# Reading an antibody interface on uL23, round by round

Target, Large ribosomal subunit protein uL23 from Saganbacteria: MDLGHVIIEQLVTEKAMTDRALGRYVFKVNLGAPKILIKQAVEKFFKVKVKDVNTTFMRPKLRTTGRSIGRTSRWKKAYVTLQPGQKIQELEA
Starting design, VH and VL, each numbered sequentially along its own chain: VH: EVQLVESGGGLVQPGGSLRLSCAASGFSISSYKMHWVRQAPGKGLEWVAATYPYAGSTTYADSVKGRFTISADTSKNTAYLQMNSLRAEDTAVYYCARLVDFPPSSEAYWGQGTLVTVSS VL: DIQMTQSPSSLSASVGDRVTITCRASQSVYGFLAWYQQKPGKAPKLLIYSASRLQSGVPSRFSGSRSGTDFTLTISSLQPEDFATYYCQQYYRGVTFGQGTKVEIK

Computed backbone of the complex, before any changes:
């Protein structure tokens, strides 16, 4: 899997912002991405050192658009903890 | 060495159609979002459309939705912009680009552009 | 949609002047902002990405900064080759360009 396909977007919920204060960053990642590739992608694209990666699968949500009912795709959430003193400058408030 | 070469621009009447091509070399278009950006004479840059072949996704500016279709042929490493129902306000230089996008990249590449003139 | 508002739309300056161009996002784009330079008849050229990271080969007189949703491109000492139009581009959600700032010789 190409490293450019690993990270889909960053998550910016209120909980995700609290985690950033603890040196932990939350991303939506490719379902097929193993932790080692997530670590490599974050280190490459944000120029940081990663200490640890934890992942969780997220359930599809139902949604209604007009008269149709559909659901969002299944997706993977990654919690990325940086080495001490590291920050992802692009994600700082 | 990365290169993007646009082709297919020209003069067309209102209501007509054109297909633009963007031949890419030095990278695989399957790995990056490919963008079309236009610039009317004397005006600023306006984003038009994007395709991300890996995710199978396309997005469009509101001004072109329903009239333009972006696509990619990864076997030819070429992106396309099919422009239908052309209007005078579509007159612009059309650039194919690999923009700075998410995840952050230190690189952006632009073609030299192809002129589309919509006039009766 | 995220709108990018540049100011000023144009400015006149002399060689050696310090030039500041601002770009404001209609909502947070975090640090996902790029600056491009475009000369007449040419395609745009990347100057800065991630709000403040200088592209390789770009002179150090160019710098970028961020304060919340306000972004600034600074040219510390304007050179003859810097007379051009400058665009910001957000890439947090989709792509949006500012309307451009033309820097002209006084």
């Amino acid at each position: 899997m190409d490293l450019g396909h690993v990270i889909i977007e960053q998550l910016v919920t209120e909980k995700a912002m609290t985690d950033r204060a603890l040196g932990r960053y939350v991303f939506k990642v490719n379902l097929g991405a193993p932790k080692i590739l997530i670590k490599q992608a974050v280190e490459k694209f944000f120029k940081v050192k990663v200490k640890d990666v934890n992942t969780t699968f997220m359930r599809p949500k139902l949604r209604t658009t007009g008269r149709s009912i559909g659901r969002t795709s299944r997706w993977k959430k990654a919690y990325v903890t940086l080495q001490p003193g590291q920050k992802i400058q692009e994600l700082e408030a | 060495e990365v290169q993007l070469v646009e082709s297919g621009g020209g003069l067309v009447q209102p209501g007509g159609s054109l297909r633009l091509s963007c031949a890419a070399s030095g990278f695989s278009i399957s790995s990056y979002k490919m963008h079309w950006v236009r610039q009317a004479p004397g005006k600023g840059l306006e984003w038009v459309a994007a395709t991300y072949p890996y995710a199978g996704s396309t997005t469009y500016a509101d001004s072109v939705k329903g009239r333009f279709t972006i696509s990619a042929d990864t076997s030819k490493n070429t992106a396309y912009l099919q422009m239908n129902s052309l209007r005078a306000e579509d007159t612009a230089v059309y650039y194919c680009a690999r923009l700075v996008d998410f995840p952050p990249s230190s690189e952006a590449y632009w073609g030299q552009g192809t002129l589309v003139t919509v006039s009766s | 949609d995220i709108q990018m508002t540049q100011s000023p739309s144009s400015l006149s300056a002399s060689v050696g002047d310090r030039v500041t161009i601002t770009c404001r996002a209609s909502q947070s784009v975090y640090g996902f902002l790029a600056w491009y330079q475009q000369k007449p008849g040419k395609a745009p050229k990347l100057l800065i990405y991630s709000a403040s990271r200088l592209q390789s080969g770009v002179p150090s007189r160019f710098s970028g900064s961020r304060s919340g949703t306000d972004f600034t491109l600074t040219i510390s000492s304007l050179q003859p080759e810097d007379f051009a139009t400058y665009y910001c581009q957000q890439y947090y959600r989709g792509v949006t360009f500012g309307q451009g700032t033309k820097v002209e010789i006084k």

All structures and binding effects described here are computed predictions; none has been measured in a laboratory.

## Round 1: VH Y54W/VL F32A

Two aromatic positions change together: Tyr54 in CDR-H2 becomes Trp, and Phe32 in CDR-L1 becomes Ala. How does the pair compare with the starting design, the first parent?

Result: The pair is predicted to weaken binding, so the starting design remains the parent. In the parent model, VH Tyr54 lies against target His5 and hydrogen-bonds to Asn30. Trp54 still touches both and adds Ile8, but the hydrogen bond is gone. VL Phe32 covers target Gln10, Phe46, Glu90 and Leu91, whereas Ala32 keeps only Glu90. The salt bridge from VL Arg53 to Glu90 also disappears. Lost polar contacts and lost nonpolar surface may both contribute, but the two mutations cannot be separated here.

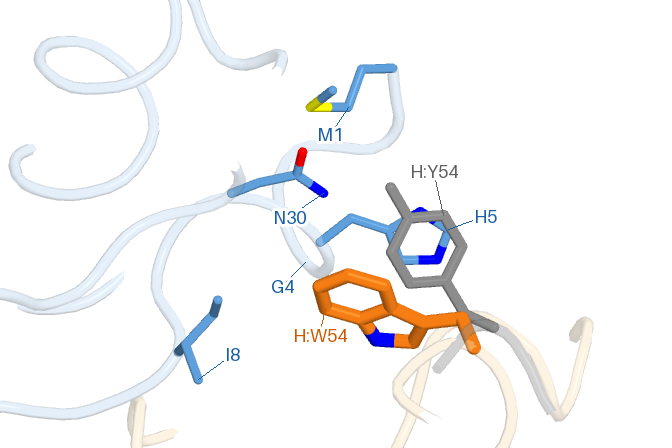
VH Y54W, with the old side chain in gray, the new one in orange and target residues, including His5, Ile8 and Asn30, in blue. In every panel, a dashed line is a polar contact in that particular model; the description keeps to bonds found in a majority of the models.

## Round 2: VH D101T/VL Y30F

Asp101 in CDR-H3 becomes Thr, and Tyr30 in CDR-L1 becomes Phe, losing its hydroxyl. Do these mutations help or hurt?

Result: Together they are predicted to strengthen binding, and both are carried forward in a new parent. VH residue 101 has no steady target contact before or after. VL Phe30 keeps the tyrosine's contacts with target Val12 and Leu91, both nonpolar, so a less polar ring may suit the spot. Nearby, VH Pro103 gains Phe46 and VH Pro104 gains Glu90, while VL Phe32 loses Gln10. Neither mutation can be given the credit alone.

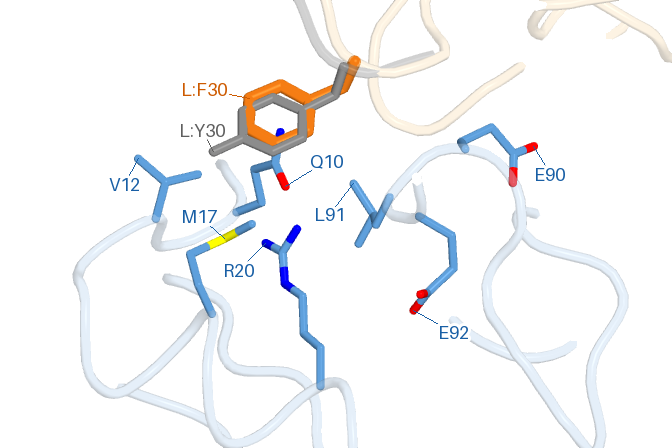
VL Y30F, shown with target residues including Val12, Met17 and Leu91.

## Round 3: VH Y32L/VL S52E

Tyr32 in CDR-H1 becomes Leu, while Ser52 in CDR-L2 becomes the acidic Glu. Can the parent absorb both?

Result: The double mutation is predicted to weaken binding by a large margin, and the parent stays. VH Tyr32 makes only marginal contact with target Asp2, while VL Ser52 hydrogen-bonds to Gln89. The model gives no reliable placement for the variant, so its new contacts cannot be read. One possible factor is the negative charge of Glu52 close to target Glu90, but the share of each mutation is unknown.

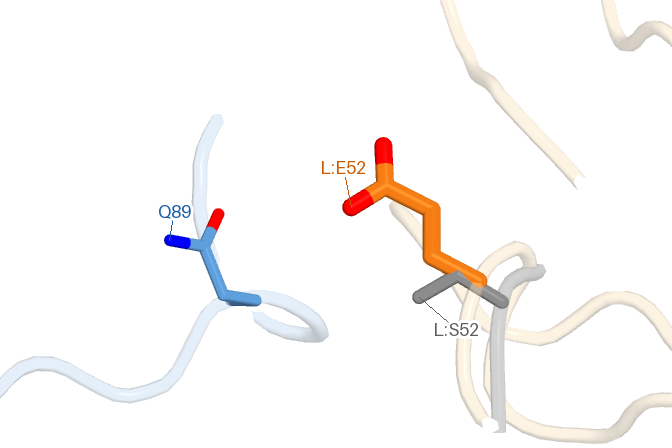
VL S52E, shown with target Gln89.

## Round 4: VH Y54F

Tyr54 in CDR-H2 becomes Phe, which keeps the ring and removes the hydroxyl. Does that hydroxyl matter?

Result: This mutation is predicted to weaken binding, and the parent is unchanged. Phe54 still rests on target His5, but the tyrosine's hydrogen bond to Asn30 is missing. VH Phe102 also loses its contact with Gln10. Because this is a single change, it suggests that the ring alone is not enough and that the polar hydroxyl earns its place beside Asn30.

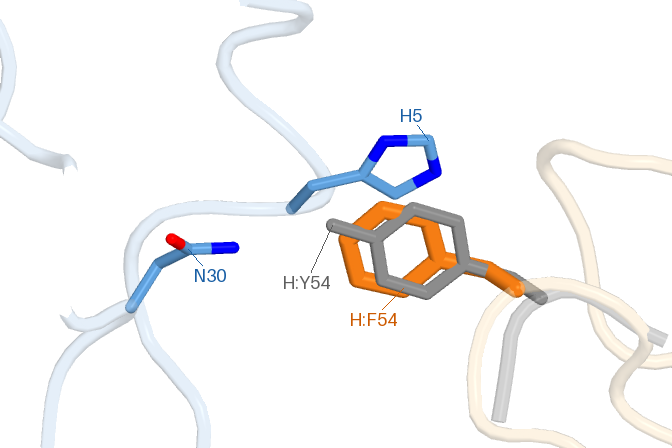
VH Y54F, shown with target His5 and Asn30.

## Round 5: VH P103M/VH P104Y

Two neighboring prolines in CDR-H3 are replaced, Pro103 by Met and Pro104 by Tyr. Would larger side chains serve the loop better?

Result: Predicted binding drops sharply with this pair, which is not kept. In the parent, VH Pro103 sits against target Ile7, Phe45 and Phe46, and Pro104 against Phe46 and Glu90. The variant's pose is too uncertain to show what replaces those contacts. Both new side chains are bulkier than proline and may not fit the space available, though the round cannot say which one matters more.

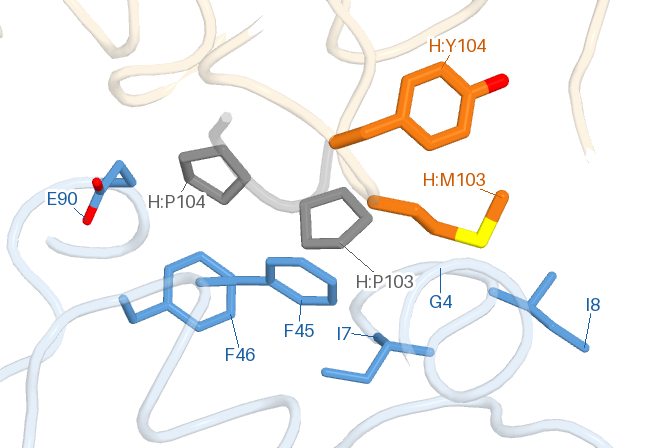
VH P103M/P104Y, shown with target residues including Ile7, Phe45, Phe46 and Glu90.

## Round 6: VL F30W

Phe30 in CDR-L1, present since Round 2, becomes Trp, the largest aromatic side chain. What does the extra size do?

Result: The mutation is predicted to weaken binding, and Phe30 stays in the parent. The modelled pose itself changes. Phe30 touches target Val12 and Leu91, but Trp30 ends up against Asp2, Gly4, Lys44 and Phe45 instead. The larger ring system may be too big for the original site, although a shifted pose makes a residue-by-residue comparison uncertain.

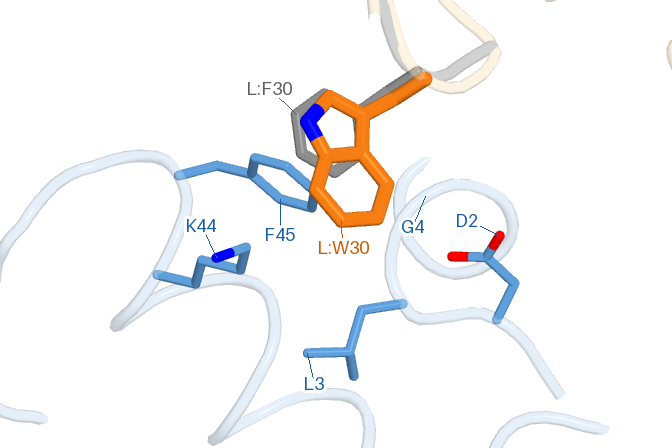
VL F30W, with the old binder laid onto the new pose and target residues including Asp2, Gly4, Lys44 and Phe45.

## Round 7: VL R53Y

Arg53 in CDR-L2 becomes Tyr, exchanging a positive charge for a neutral aromatic ring. Is the charge needed?

Result: A large loss of binding is predicted, and Arg53 is retained. In the parent, the VL Arg53 side chain forms a salt bridge with target Glu90, hydrogen-bonds to the backbone of Phe46 and lies along Lys47 and Gln89. The Tyr53 variant has no dependable pose. The likeliest simple reason is that a neutral tyrosine cannot replace the salt bridge to Glu90.

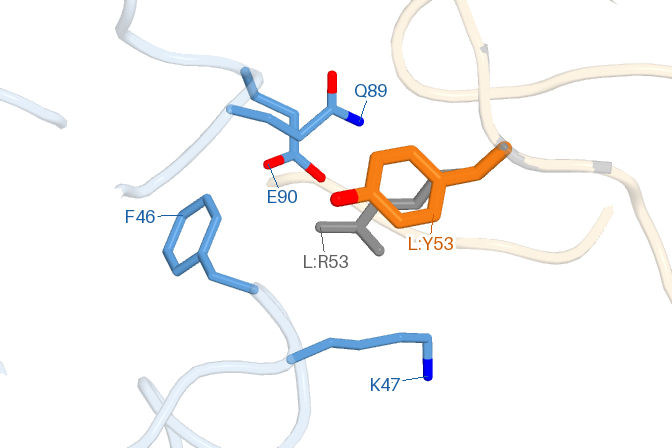
VL R53Y, with the variant laid onto the earlier design's pose and target Phe46, Lys47, Gln89 and Glu90.

## Round 8: VL F30K

Phe30 in CDR-L1 becomes Lys, a long side chain with a positive charge. How does this part of the target receive it?

Result: Binding is predicted to weaken greatly, so the parent keeps Phe30. Lys30 still touches target Leu91 and gains a hydrogen bond to Gln10, but it loses Val12 and brings its positive charge close to target Arg20. New contacts from VH Ser31 to His5 and from VH Pro104 to Phe45 do not make up the difference. Repulsion between like charges, together with the lost aromatic ring, is a reasonable inference.

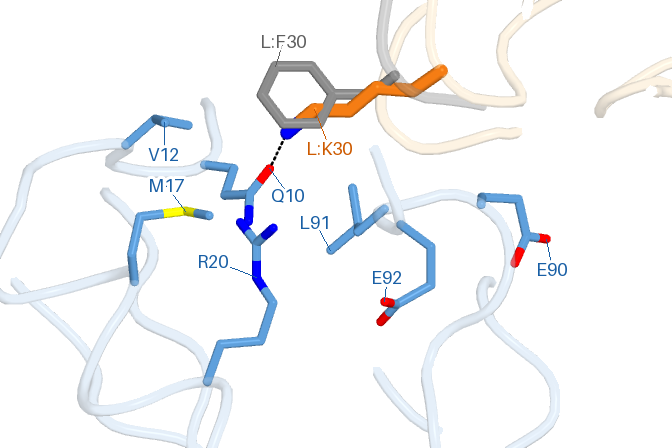
VL F30K, shown with target residues including Gln10, Val12, Arg20 and Leu91.

## Round 9: VH F102Y/VH P103D

In CDR-H3, Phe102 gains a hydroxyl by becoming Tyr, and Pro103 becomes the acidic Asp. Does added polarity suit the loop?

Result: The pair is predicted to weaken binding severely, and neither mutation is adopted. VH Phe102 is the broadest contact in the parent, reaching target Ile7, Ile8, Glu9, Gln10, Phe27 and Phe46, while Pro103 meets Ile7, Phe45 and Phe46. No trustworthy pose emerges for the variant. A charged Asp among such nonpolar neighbors is a plausible problem, but the effect of Tyr102 by itself is not isolated.

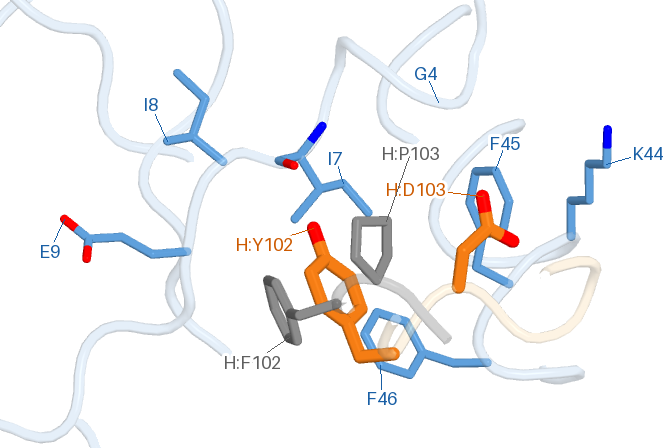
VH F102Y/P103D, with the variant laid onto the earlier design's pose and target residues including Ile7, Ile8, Phe45 and Phe46.

## Round 10: VH P104S/VL F30I

Pro104 in CDR-H3 becomes the small, polar Ser, and Phe30 in CDR-L1 becomes the branched, nonaromatic Ile. What happens when both change?

Result: Predicted binding suffers a large loss, and the parent stands. VH Pro104 normally touches target Phe46 and Glu90, and VL Phe30 touches Val12 and Leu91. With the variant's placement unresolved, the fate of those contacts is unknown. Each mutation removes nonpolar or aromatic surface, which may be the common thread, but nothing here divides the blame.

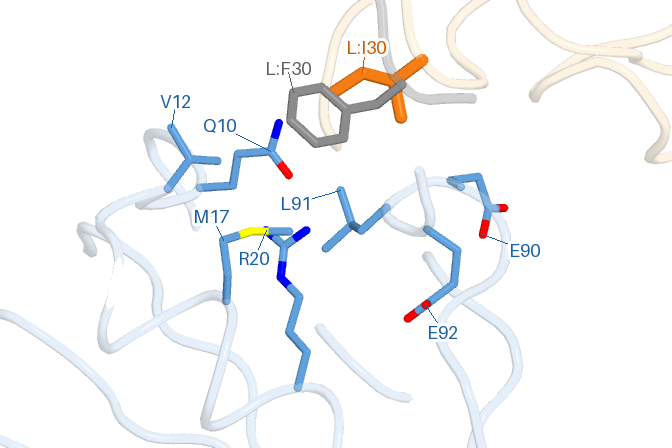
VL F30I, shown with target residues including Val12, Met17 and Leu91.

## Round 11: VH S31H

Ser31 in CDR-H1 becomes His, a larger side chain with a ring. Can the loop accommodate it?

Result: The mutation is predicted to weaken binding strongly, and Ser31 remains. In the parent, residue 31 hydrogen-bonds to target His5 through its own backbone, not its side chain. The swap therefore does not directly remove the bonding group. Since the variant lacks a reliable pose, the contacts do not explain the size of the loss.

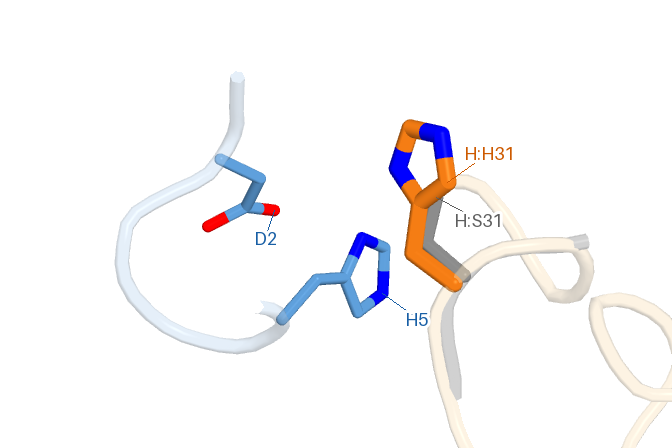
VH S31H, with the variant laid onto the earlier design's pose and target Asp2 and His5.

## Round 12: VL R53L

Arg53 in CDR-L2 is tested again, this time as Leu, which is nonpolar and uncharged. Can greasy contact stand in for charge?

Result: Again a large loss of binding is predicted, and the parent keeps its arginine. Leu53 can form neither the salt bridge to target Glu90 nor the side-chain hydrogen bond to the backbone of Phe46. Its pose is unresolved, as it was for Tyr53. Two quite different neutral replacements now fare badly, which supports the inference that the positive charge matters.

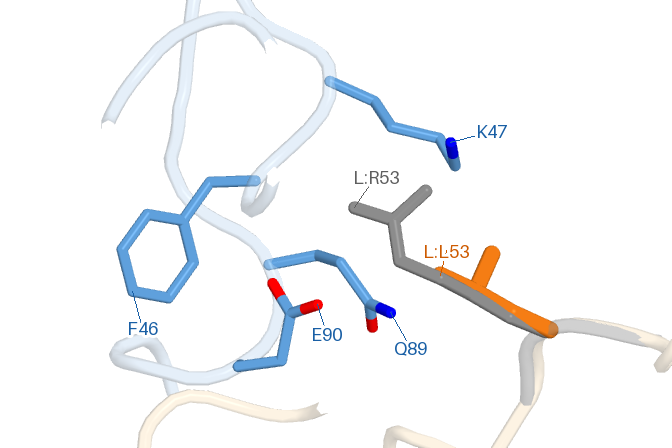
VL R53L, with the variant laid onto the earlier design's pose and target Phe46, Lys47, Gln89 and Glu90.

## Round 13: VH F102L

Phe102 in CDR-H3 becomes Leu, which is still nonpolar but smaller and without a ring. Is being nonpolar enough?

Result: It is predicted to weaken binding by a wide margin, so Phe102 stays. The phenylalanine spans six target residues, from Ile7 to Phe46, whereas Leu102 makes only slight contact with Gln10. The neighbors shift too: VH Pro103 loses Phe45 and Phe46, and Pro104 exchanges Glu90 for Phe45. As a single change, this suggests that the size of the aromatic ring is important here.

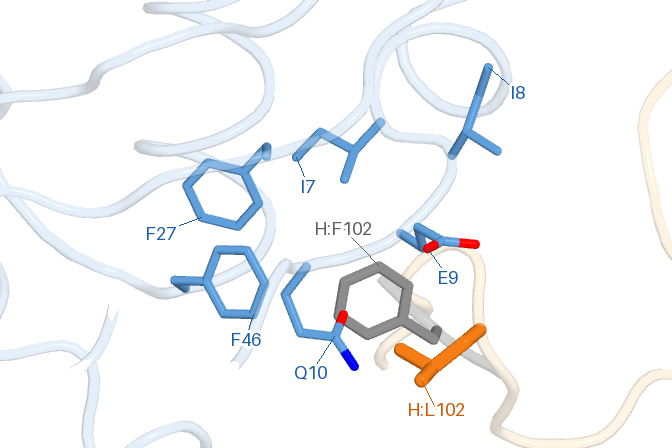
VH F102L, shown with target residues including Ile7, Ile8, Phe27 and Phe46.

## Round 14: VL F30V

Phe30 in CDR-L1 becomes Val, a compact nonpolar side chain. Does the site need more than a nonpolar character?

Result: A large weakening is predicted, leaving the parent as it was. Val30 holds on to target Leu91 but loses Val12. Across the interface, VH Pro103 loses Phe46 and VH Pro104 loses Glu90. The smaller side chain probably covers too little surface, which fits a preference for a phenylalanine-sized ring.

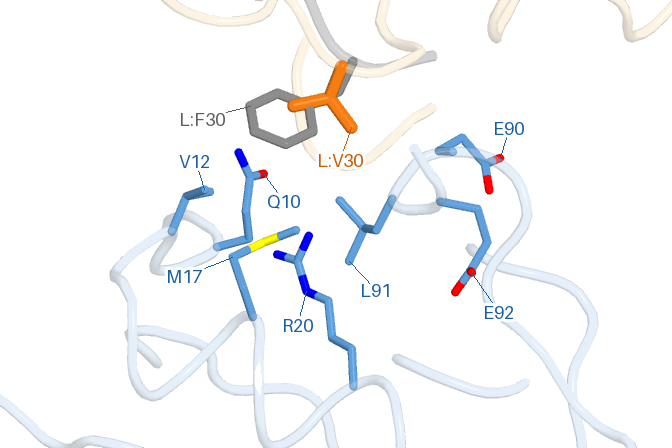
VL F30V, shown with target residues including Val12, Met17 and Leu91.

## Round 15: VL S50R

Ser50 in CDR-L2 becomes Arg, much larger and positively charged. Does a second arginine help near the acidic Glu90?

Result: The mutation is predicted to weaken binding heavily, and Ser50 is kept. In the parent, Ser50 hydrogen-bonds to target Glu90 and also bonds to Gln89 through its backbone. The Arg50 model is too uncertain to reveal new contacts. Opposite charge alone evidently does not rescue the design in the predictions; the bulk of arginine may be the obstacle.

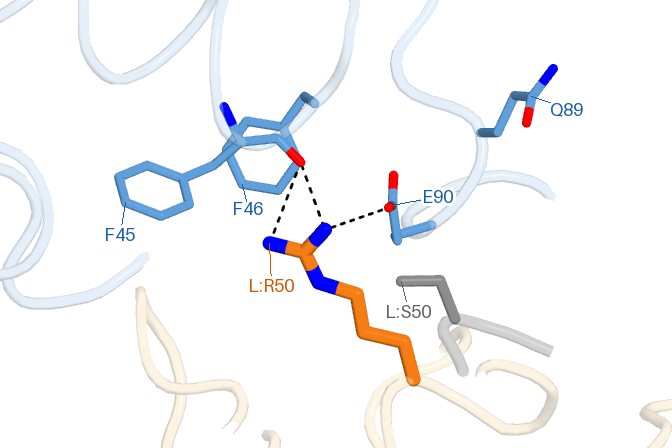
VL S50R, shown with target Phe45, Phe46, Gln89 and Glu90.

## Round 16: VL F32L

Phe32 in CDR-L1 becomes Leu, trading the ring for a smaller nonpolar side chain. Is the ring required here?

Result: This mutation is predicted to strengthen binding, and Leu32 enters the new parent. It keeps target Glu90 and Leu91 but gives up Phe46. VL Phe30 gains Ala93, while VH Pro103 loses Phe46 and Pro104 loses Glu90. With more contacts lost than gained, the list does not explain the improvement. A medium-sized nonpolar side chain may simply fit better.

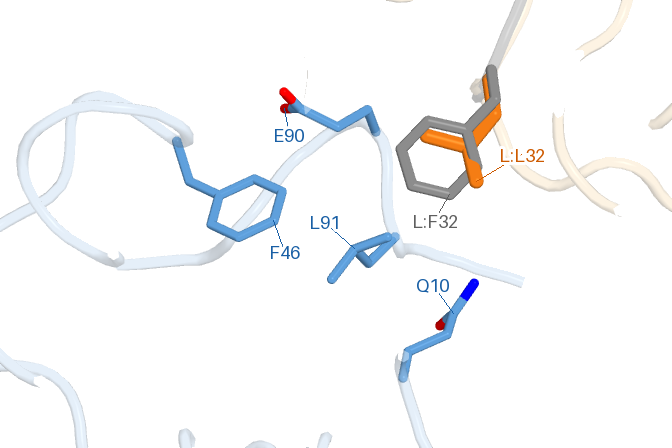
VL F32L, shown with target Gln10, Phe46, Glu90 and Leu91.

## Round 17: VL Y91F

Tyr91 in CDR-L3 becomes Phe, losing only its hydroxyl. Can a residue away from the target affect the prediction?

Result: Yes: the mutation is predicted to strengthen binding, and Phe91 joins the parent. Neither version has a steady target contact. The one recorded gain lies elsewhere, where VH Ser105 now touches target Phe45. Any benefit would have to be indirect, and the contacts do not show how it arises.

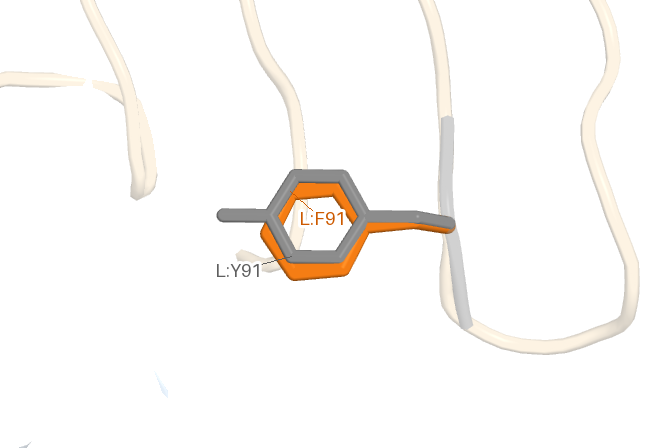
VL Y91F, with no target residue close enough to be drawn.

## Round 18: VH S31G

Ser31 in CDR-H1 becomes Gly, which removes the side chain altogether. Is the backbone sufficient?

Result: Binding is predicted to weaken substantially, and Ser31 stays. Gly31 preserves the backbone hydrogen bond to target His5, and VH Tyr32 even gains a hydrogen bond to Asp2. The contacts therefore do not account for the loss. Glycine's extra flexibility might play a part, but that remains a guess.

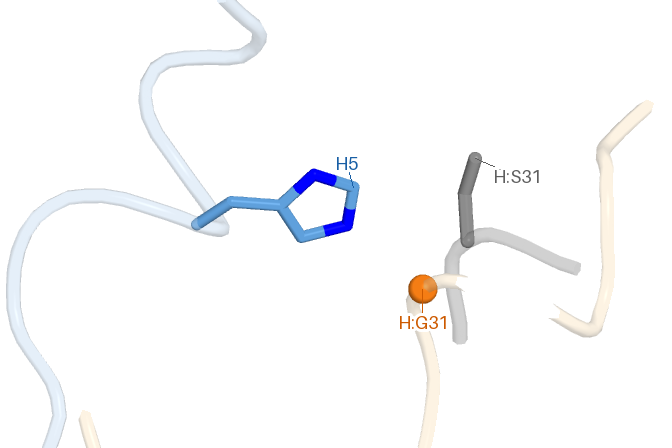
VH S31G, shown with target His5.

## The final design

The best design is the parent left after Round 17. It carries VH D101T and VL Y30F/F32L/Y91F, and is predicted to bind far more strongly than the starting design.

Final design, VH and VL: VH: EVQLVESGGGLVQPGGSLRLSCAASGFSISSYKMHWVRQAPGKGLEWVAATYPYAGSTTYADSVKGRFTISADTSKNTAYLQMNSLRAEDTAVYYCARLVTFPPSSEAYWGQGTLVTVSS VL: DIQMTQSPSSLSASVGDRVTITCRASQSVFGLLAWYQQKPGKAPKLLIYSASRLQSGVPSRFSGSRSGTDFTLTISSLQPEDFATYYCQQFYRGVTFGQGTKVEIK

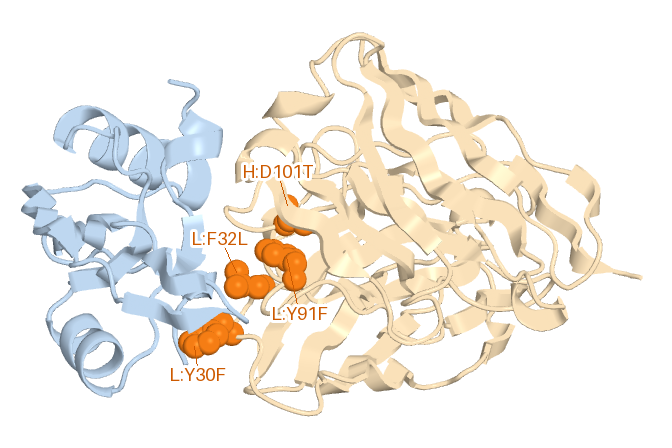
The whole final complex, with the target in pale blue, the binder in pale orange and the side chains that differ from the start as orange spheres.

## What this target wants from a binder

The predictions favor a nonpolar CDR-H3 centered on VH Phe102, which spans target Ile7, Ile8, Phe27 and Phe46. Leucine is too little there; tyrosine was tried only alongside another mutation. Prolines at VH 103 and 104 are the safest choice, since every replacement fared badly, though always in a pair.

At VH 54, tyrosine is favored for both its ring and its hydroxyl, which serve target His5 and Asn30. VH Ser31 is best left alone, even though the contacts do not say why.

In VL, position 30 favors phenylalanine beside target Val12 and Leu91: Trp, Lys and Val each fared worse, as did Ile in a pair. Phe's advantage over the original Tyr is less certain because VH D101T arrived with it. Position 32 favors leucine over phenylalanine, while alanine looked poor only in combination. Arg53 should keep its positive charge for target Glu90, and Ser50 should stay small and able to hydrogen-bond.

The main things to avoid are a positive charge near target Arg20, the loss of the charge facing Glu90, and bulky replacements at VL 50. An acidic side chain at VL 52 or VH 103 also looks risky, but both were tested only in pairs. Finally, VL Y91F is a reminder that a residue without target contact can still shift a prediction.